The starting design was an antibody Fv modelled against a largely helical surface of the transcriptional activator FeaR from Klebsiella pneumoniae, with loops from both chains touching it. The structures and binding effects described here were all computed, not measured.

Target sequence: MRPVLHQRDPAPSRREKQFQKIIALIDASIQSEHLRPEWLASETGMSVRSLYRLFADQGLVVAQYIKNRRLDLCAQALQNVHDDEKLAGIGYRWGFSDHSHFSTAFKQRFGVTPGEYRKRCR

Starting design: VH: QVQLVQSGAEVKKPGSSVKVSCKASGGTFRKYFYHWVRQAPGQGLEWMGIIALEVEYDYYNQRFKGRVTITADESTSTAYMELSSLRSEDTAVYYCARDNDDGGGNNGLYVWGQGTLVTVSS VL: DIVMTQTPLSLSVTPGQPASISCRSSQSLLQTDGNTLLHWYLQKPGQSPQLLIYEVSNRASGVPDRFSGSGSGTDFTLKISRVEAEDVGVYYCMQSLQTPSTFGQGTKLEIK

A model of the two together, with the target as the first chain:
């Protein structure tokens, strides 16, 4: 799930390097309950306004990006035939507070429930 | 020219709630970050929270322990701050303010409403 | 939370003389893009606050050039080269790097 661009420009490597550094931090912290926009801004030395504007330049909303990244990781876990973890456990592992919210968000993103998704992979 | 016009003064009893409105004119409402700041009589300024519709962000200062809710209605270009479980120490002038719209890292509060006095007394 | 400390808390100045207000933050206000997110406001008697200086040294629109800001890291200064009667009020510094944003305690400027 890679955003498509916008840009070209004189100082774009600094902003792009900054954006990629933040993406890496999100991935490294994706299971942490502390991964919130305020924490992320603080850890990267910027204001929340600056963080949201940086993501908006990429066509993204920070909170939605984190949610979608978590759902993608859940989908990867569901594809792993050696992983028999219960569906609720996979949702909790990747930051969802209950199975109903996880299933609804997952279906909104992938078109099928997590159970249907896993069944298709087996 | 941009203006922020707030609702009128209110007198409230302890334990009740107040909802202050802040109507923006001039400019595109959804583009800006709207802040709420209060000032108790004879005291300094205290930041309460923020809302930004375009980037889908809001945050409420944890000092208020969940008593603050900040919302906005794009169709009326109006931001709202609601403070619940009012106490006498919540007596203050409540300001809305908008940050700079230049799109950069500038976070100065460039436009301020006229303030709304909320008096909490038994 | 970043604590902002202003000194002095009160100033009494003869018209035409300079004034200087200090603001110190409990940690650096430097953002990774190189901007320092420290701002100054004036609240004139009976009025809402108004922005004077943003990002340390940039004057807001309509602010006279007798106002200037300087500093870096954690130490900042607002200077008025020649105080006028209209400058009376309370001056606040504010940081916007970390949420929640925080203000200094204010510096009341009066005319002698």
């Amino acid at each position: 799930m890679r955003p498509v661009l916008h840009q070209r420009d004189p100082a774009p490597s600094r902003r792009e390097k900054q954006f990629q550094k933040i993406i890496a931090l999100i991935d490294a912290s994706i299971q942490s309950e502390h991964l919130r926009p305020e924490w992320l801004a603080s850890e990267t030395g910027m204001s929340v306004r600056s963080l949201y504007r940086l993501f908006a330049d990429q066509g993204l909303v920070v909170a939605q990006y984190i949610k979608n990244r978590r759902l993608d990781l859940c989908a990867q876990a569901l594809q792993n035939v050696h992983d028999d973890e219960k569906l609720a456990g996979i949702g909790y592992r990747w930051g969802f507070s209950d199975h109903s919210h996880f299933s609804t968000a997952f279906k909104q993103r992938f078109g099928v429930t997590p159970g249907e998704y896993r069944k298709r992979c087996r | 020219q941009v203006q922020l016009v707030q609702s009128g003064a209110e007198v409230k009893k302890p334990g009740s709630s107040v909802k202050v409105s802040c109507k923006a004119s001039g400019g595109t409402f959804r583009k800006y970050f709207y802040h709420w700041v209060r000032q108790a009589p004879g005291q300094g300024l205290e930041w309460m929270g923020i809302i930004a519709l375009e980037v889908e962000y809001d945050y409420y200062n944890q000092r208020f322990k969940g008593r603050v809710t900040i919302t906005a209605d794009e169709s009326t270009s109006t931001a709202y701050m609601e403070l619940s479980s009012l106490r006498s120490e919540d007596t203050a002038v409540y300001y809305c303010a908008r940050d700079n719209d230049d799109g950069g890292g500038n976070n100065g509060l460039y436009v301020w409403g006229q303030g709304t006095l909320v008096t909490v007394s038994s | 939370d970043i604590v902002m400390t202003q000194t002095p808390l009160s100033l009494s100045v003869t018209p035409g003389q300079p004034a200087s207000i200090s603001c110190r933050s409990s940690q650096s206000l430097l953002q990774t893009d190189g901007n320092t997110l420290l701002h100054w406001y004036l609240q004139k008697p009976g009025q809402s606050p108004q922005l004077l200086i943003y990002e340390v040294s940039n004057r807001a629109s309509g602010v006279p050039d007798r106002f200037s800001g300087s500093g870096s890291g954690t130490d900042f200064t607002l200077k008025i080269s020649r105080v006028e009667a209209e400058d009376v009020g309370v001056y606040y510094c504010m940081q916007s790097l970390q949420t929640p944003s925080t203000f200094g305690q204010g510096t009341k400027l009066e005319i002698k």

Binder residues carry H: or L: for the heavy or light chain, and target residues have no prefix. Numbering runs sequentially along each chain.

In CDR-H2, H:Y57 lay against E38, V48 and Y52 and hydrogen-bonded to E38, which H:Y59 also touched. H:V55 rested on Y52, H:E56 met V61, and H:E54 formed a salt bridge with R53. From the other heavy-chain loops, H:F33, H:D99 and H:N100 gathered around R49. On the light-chain side, L:Q31 hydrogen-bonded to S47 and S50, L:T32 engaged Q18, T44 and G45, and L:L97 leaned on M46.

The first mutant combined V to W at position H:55 with L to F at position L:97, and it improved predicted binding. The valine had reached only Y52, whereas the tryptophan covered R53 as well. In CDR-L3, the phenylalanine kept M46 and added G45. H:Y57 also picked up P37, although R53 lost its salt bridge to H:E54 and a backbone hydrogen bond with H:K31. Broader aromatic packing probably outweighed those polar losses. Both substitutions were carried forward as the baseline, the best design so far.

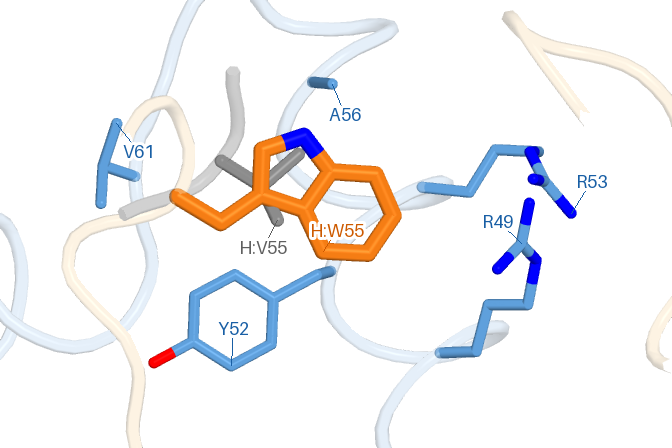
V to W at position H:55 is shown near R49, Y52 and R53, with the old side chain gray, the new one orange and target residues blue. Each close-up shows one of several predicted models, with close polar atoms joined by dashes; the text follows the consensus of the predictions, so the two can differ.

With W back to V at position H:55 and T to I at position L:32, predicted binding went down. Valine again fell short of R53. Isoleucine preserved the packing and backbone hydrogen bond with G45 but, having no hydroxyl, lost the bond to Q18. H:Y57 also let go of P37 and E38. Either substitution could have been responsible, and neither was kept.

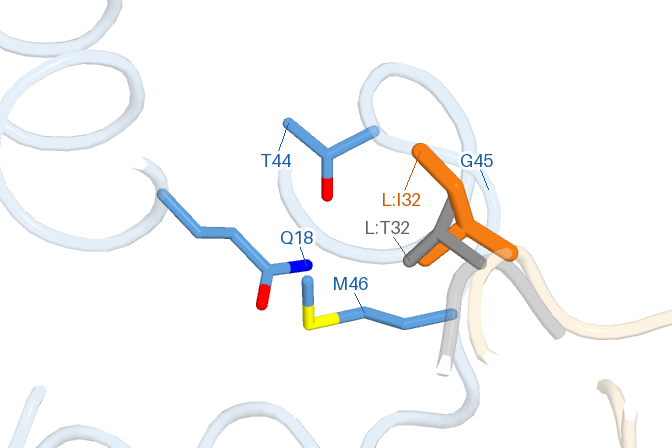
T to I at position L:32 is shown with Q18, T44, G45 and M46.

The next substitution was Y to F at position H:57, and the computed verdict was strongly destabilizing for binding. The tyrosine had sat among P37, E38, V48 and Y52, hydrogen-bonded to E38. The mutant could not be placed reliably, so its contacts were unknown. Since phenylalanine lacks only the hydroxyl, that group was probably an important anchor to E38. The tyrosine stayed.

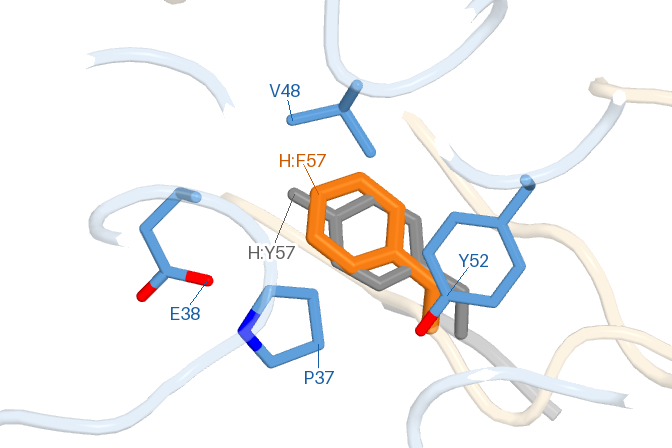
Y to F at position H:57 is shown among P37, E38, V48 and Y52.

The mutant carrying D to K at position H:58 and Q to M at position L:31 behaved in the model as a badly compromised binder. The aspartate had only grazed E38, while the glutamine had touched M46 and hydrogen-bonded to S47 and S50. No trustworthy pose emerged. Methionine is a poor partner for serine hydroxyls, which offered a likely explanation, though the charge reversal may also have hurt. The baseline stood.

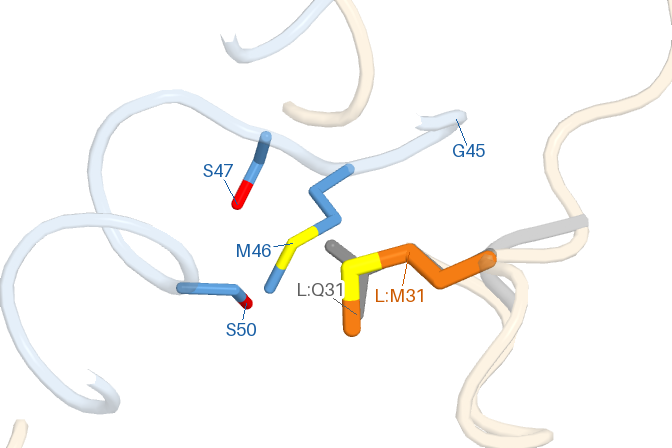
Q to M at position L:31 is shown beside M46, S47 and S50.

Another mutant combined F to N at position H:33, Y to L at position H:57, G to Q at position H:105 and F to Y at position L:97, and was predicted to lower affinity sharply. It removed the ring against R49 and the tyrosine bonded to E38, and added a hydroxyl to the ring beside G45 and M46. The glycine had made no lasting contact. The new arrangement was uncertain, but losing H:Y57 was a reasonable suspect. The set was dropped.

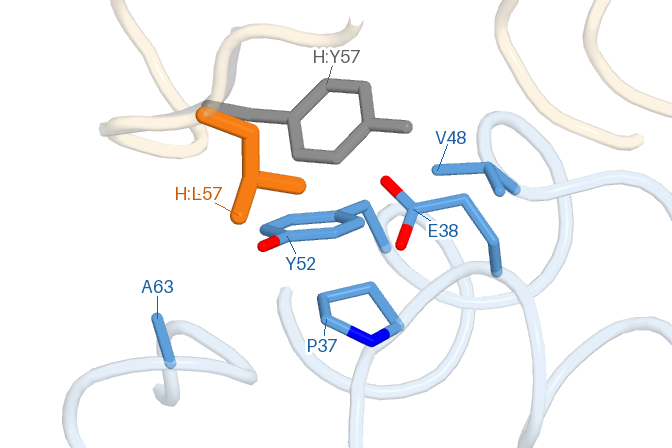
Y to L at position H:57 is laid onto the earlier design's pose, near P37, E38, V48 and Y52.

Swapped into the baseline, E to D at position H:54 and Y to H at position H:57 impaired predicted binding. Either acid at H:54 merely brushed V61. Histidine kept a hydrogen bond to E38, added one to Y52 and still lay against V48, but it no longer reached P37. A smaller polar ring seemed able to do only part of the tyrosine's job, although its effect was not isolated. Neither substitution was retained.

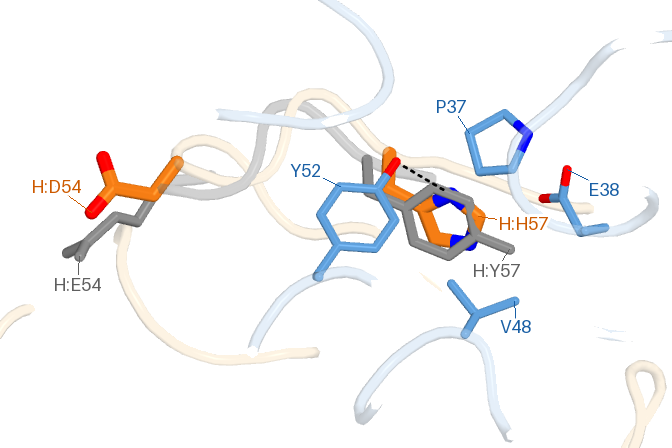
Y to H at position H:57 and E to D at position H:54 are shown with P37, E38, V48 and Y52.

W to L at position H:55, made on its own, weakened predicted binding. Like valine, leucine touched Y52 without extending to R53, and H:Y57 again lost P37. This suggested that the broad indole both covered more of the target helix and helped seat the nearby tyrosine. The tryptophan remained.

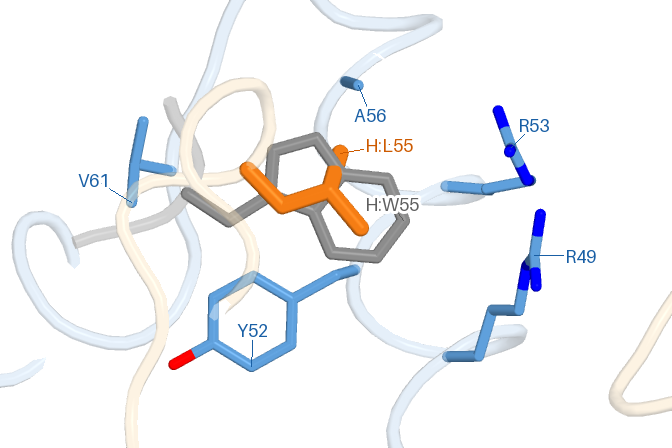
W to L at position H:55 is shown near R49, Y52 and R53.

With Y to W at position H:57 and Y to K at position H:59, computed binding fell steeply. Tryptophan still hydrogen-bonded to E38 and met V48 and Y52, but gave up the packing against P37 and E38. Lysine found no stable partner, despite replacing a ring that had rested on the acidic E38. L:T99 left E38 too, while L:T32 gained a bond to the T44 backbone. Apparently a hydrogen bond to E38 was insufficient without close packing around it. The pair was discarded.

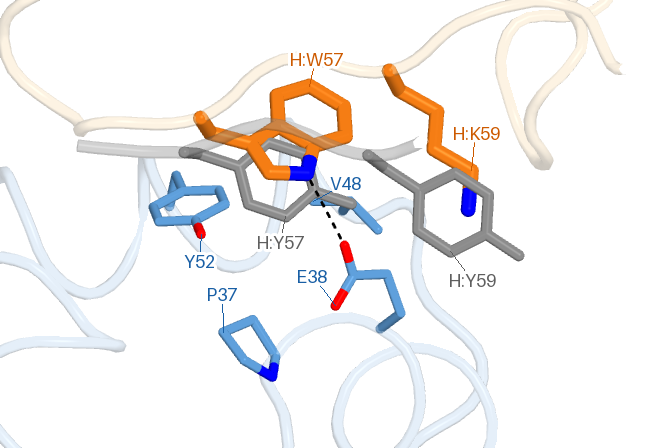
Y to W at position H:57 and Y to K at position H:59 are shown with P37, E38, V48 and Y52.

For D to K at position H:101 with T to S at position L:32, the prediction was a large loss of binding. In the baseline, this CDR-H3 aspartate formed salt bridges with R49 and R53, and the threonine engaged Q18 and G45. The mutant gave no dependable structure. Serine retains a hydroxyl, so repulsion between the lysine and the arginines seemed the likelier cause. The baseline was unchanged.

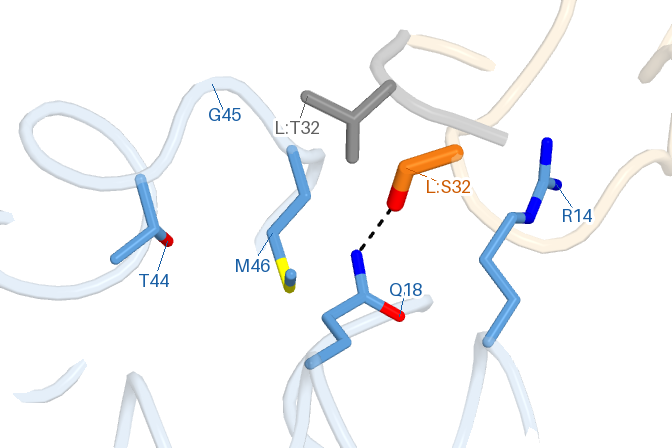
T to S at position L:32 is shown near Q18, T44 and G45.

The mutant with Q to D at position L:31 behaved in the model as an improved binder. Aspartate kept the hydrogen bonds to S47, its backbone and S50, and its packing moved from M46 to S47. A carboxylate is well suited to accepting bonds from serines and a backbone amide at the start of a helix, which may explain the gain.

The interface also shifted elsewhere. H:W55 traded R53 for V48 and a backbone hydrogen bond with Y52, H:D58 gained a backbone bond with R36, and L:T32 lost its bonds to Q18 and G45. This mutant became the baseline.

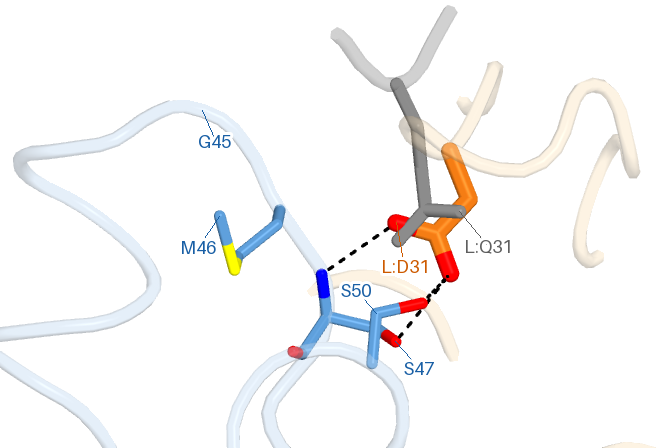
Q to D at position L:31 is shown beside M46, S47 and S50.

Together, Y to W at position H:57, Y to R at position H:59, G to Q at position H:104 and F to M at position L:97 were predicted to lower affinity greatly. The tyrosines had flanked E38, the glycine had made a backbone hydrogen bond with R53, and the phenylalanine had covered M46 and S47. The mutant's placement was unresolved and blame could not be divided, though replacing both tyrosines had gone badly before. None was kept.

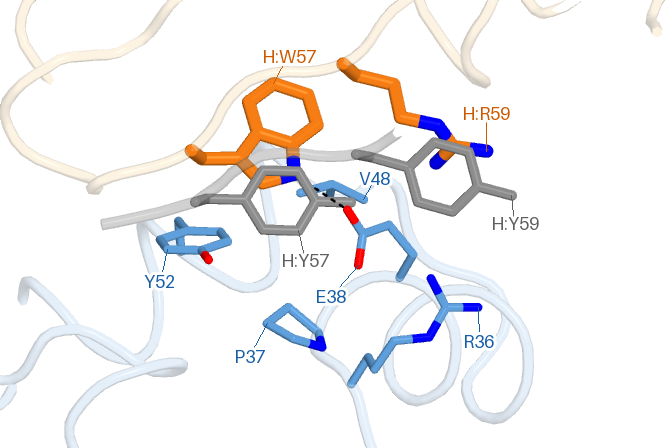
Y to W at position H:57 and Y to R at position H:59 are shown near R36, P37, E38 and V48.

Introduced into the baseline, D to Y at position L:31 severely impaired predicted binding. The aspartate had fitted closely against S47 and bonded to S50, whereas the tyrosine mutant settled into no convincing pose. A bulky ring presumably could not reproduce the geometry available to aspartate or glutamine. The aspartate stayed.

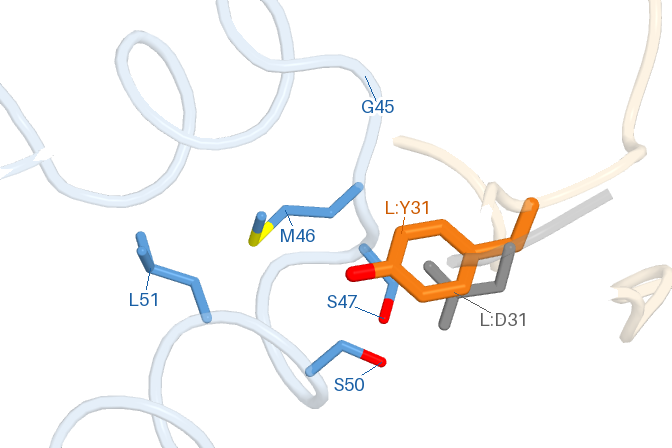
D to Y at position L:31 is shown with M46, S47, S50 and L51.

A further mutant brought together F to R at position H:33, E to T at position H:56, N to D at position H:107 and N to D at position L:35, and it improved predicted binding. Neither asparagine had held a steady contact, but both aspartates formed salt bridges with R49. Threonine kept the glutamate's packing against Q64 and added a hydrogen bond. At H:33, the phenylalanine had by then only skimmed R49, and the arginine made no persistent contact.

Nearby, R53 gained a salt bridge with H:D101 and a backbone bond with H:G105, while R49 exchanged packing with H:N106 for L:L37. Better charge matching around the target arginines was a plausible reason, though no substitution was tested alone. All four entered the baseline.

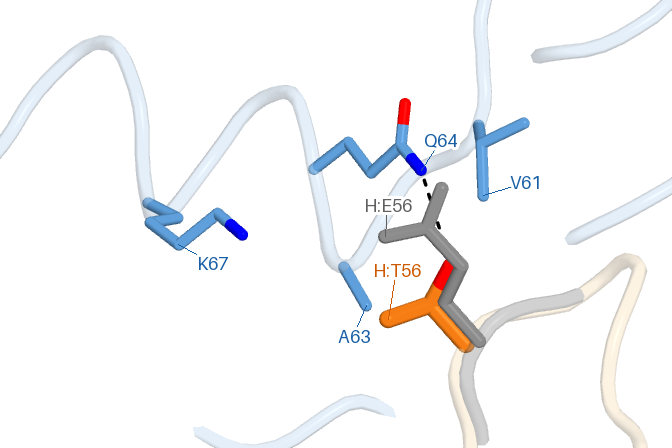
E to T at position H:56 is shown with V61, A63, Q64 and K67.

With E to H at position H:54, Y to V at position H:57, D to N at position H:101 and G to W at position H:103, predicted binding dropped sharply. H:E54 and H:G103 had made only glancing contact with V61 and R53, respectively. The other substitutions removed the tyrosine bonded to E38 and a charge paired with R53. Those losses probably mattered most, but there was no reliable pose to check, and the baseline held.

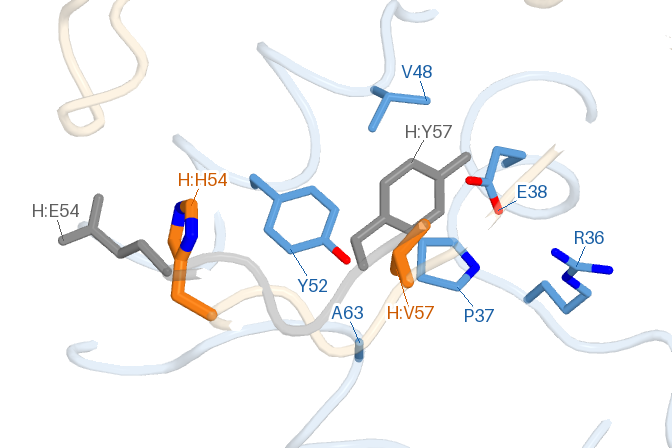
Y to V at position H:57 and E to H at position H:54 are shown near P37, E38, V48 and Y52.

The best design overall therefore carried H:R33, H:W55, H:T56, H:D107, L:D31, L:D35 and L:F97. It was predicted to bind far better than the start, and its interface was modelled with confidence.

Final design: VH: QVQLVQSGAEVKKPGSSVKVSCKASGGTFRKYRYHWVRQAPGQGLEWMGIIALEWTYDYYNQRFKGRVTITADESTSTAYMELSSLRSEDTAVYYCARDNDDGGGNDGLYVWGQGTLVTVSS VL: DIVMTQTPLSLSVTPGQPASISCRSSQSLLDTDGDTLLHWYLQKPGQSPQLLIYEVSNRASGVPDRFSGSGSGTDFTLKISRVEAEDVGVYYCMQSFQTPSTFGQGTKLEIK

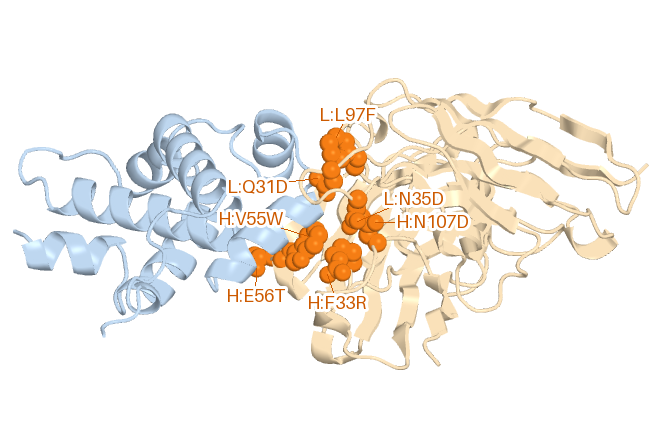
The whole final complex is shown with the target pale blue, the binder pale orange and the side chains that differ from the start as orange spheres.

The predictions favored a binder that met P37, E38, V48 and Y52 with aromatic side chains: tryptophan at H:55, tyrosine at H:57 for both its ring and its hydroxyl, and probably tyrosine at H:59. At S47 and S50 they favored a compact hydrogen-bond acceptor, with aspartate the best tried at L:31. Around R49 and R53, the preferred surface was acidic, supplied by H:D101, H:D107, L:D33, L:D35 and L:E55. Support for the added acids at H:107 and L:35, for L:F97 over M46 and for H:T56 at Q64 came only from combined substitutions.

The predictions argued against smaller aliphatic residues at H:55, every tested replacement of H:Y57, and a bulky ring at L:31. With less certainty, they also disfavored methionine at L:31 and positive charge at H:59 or H:101.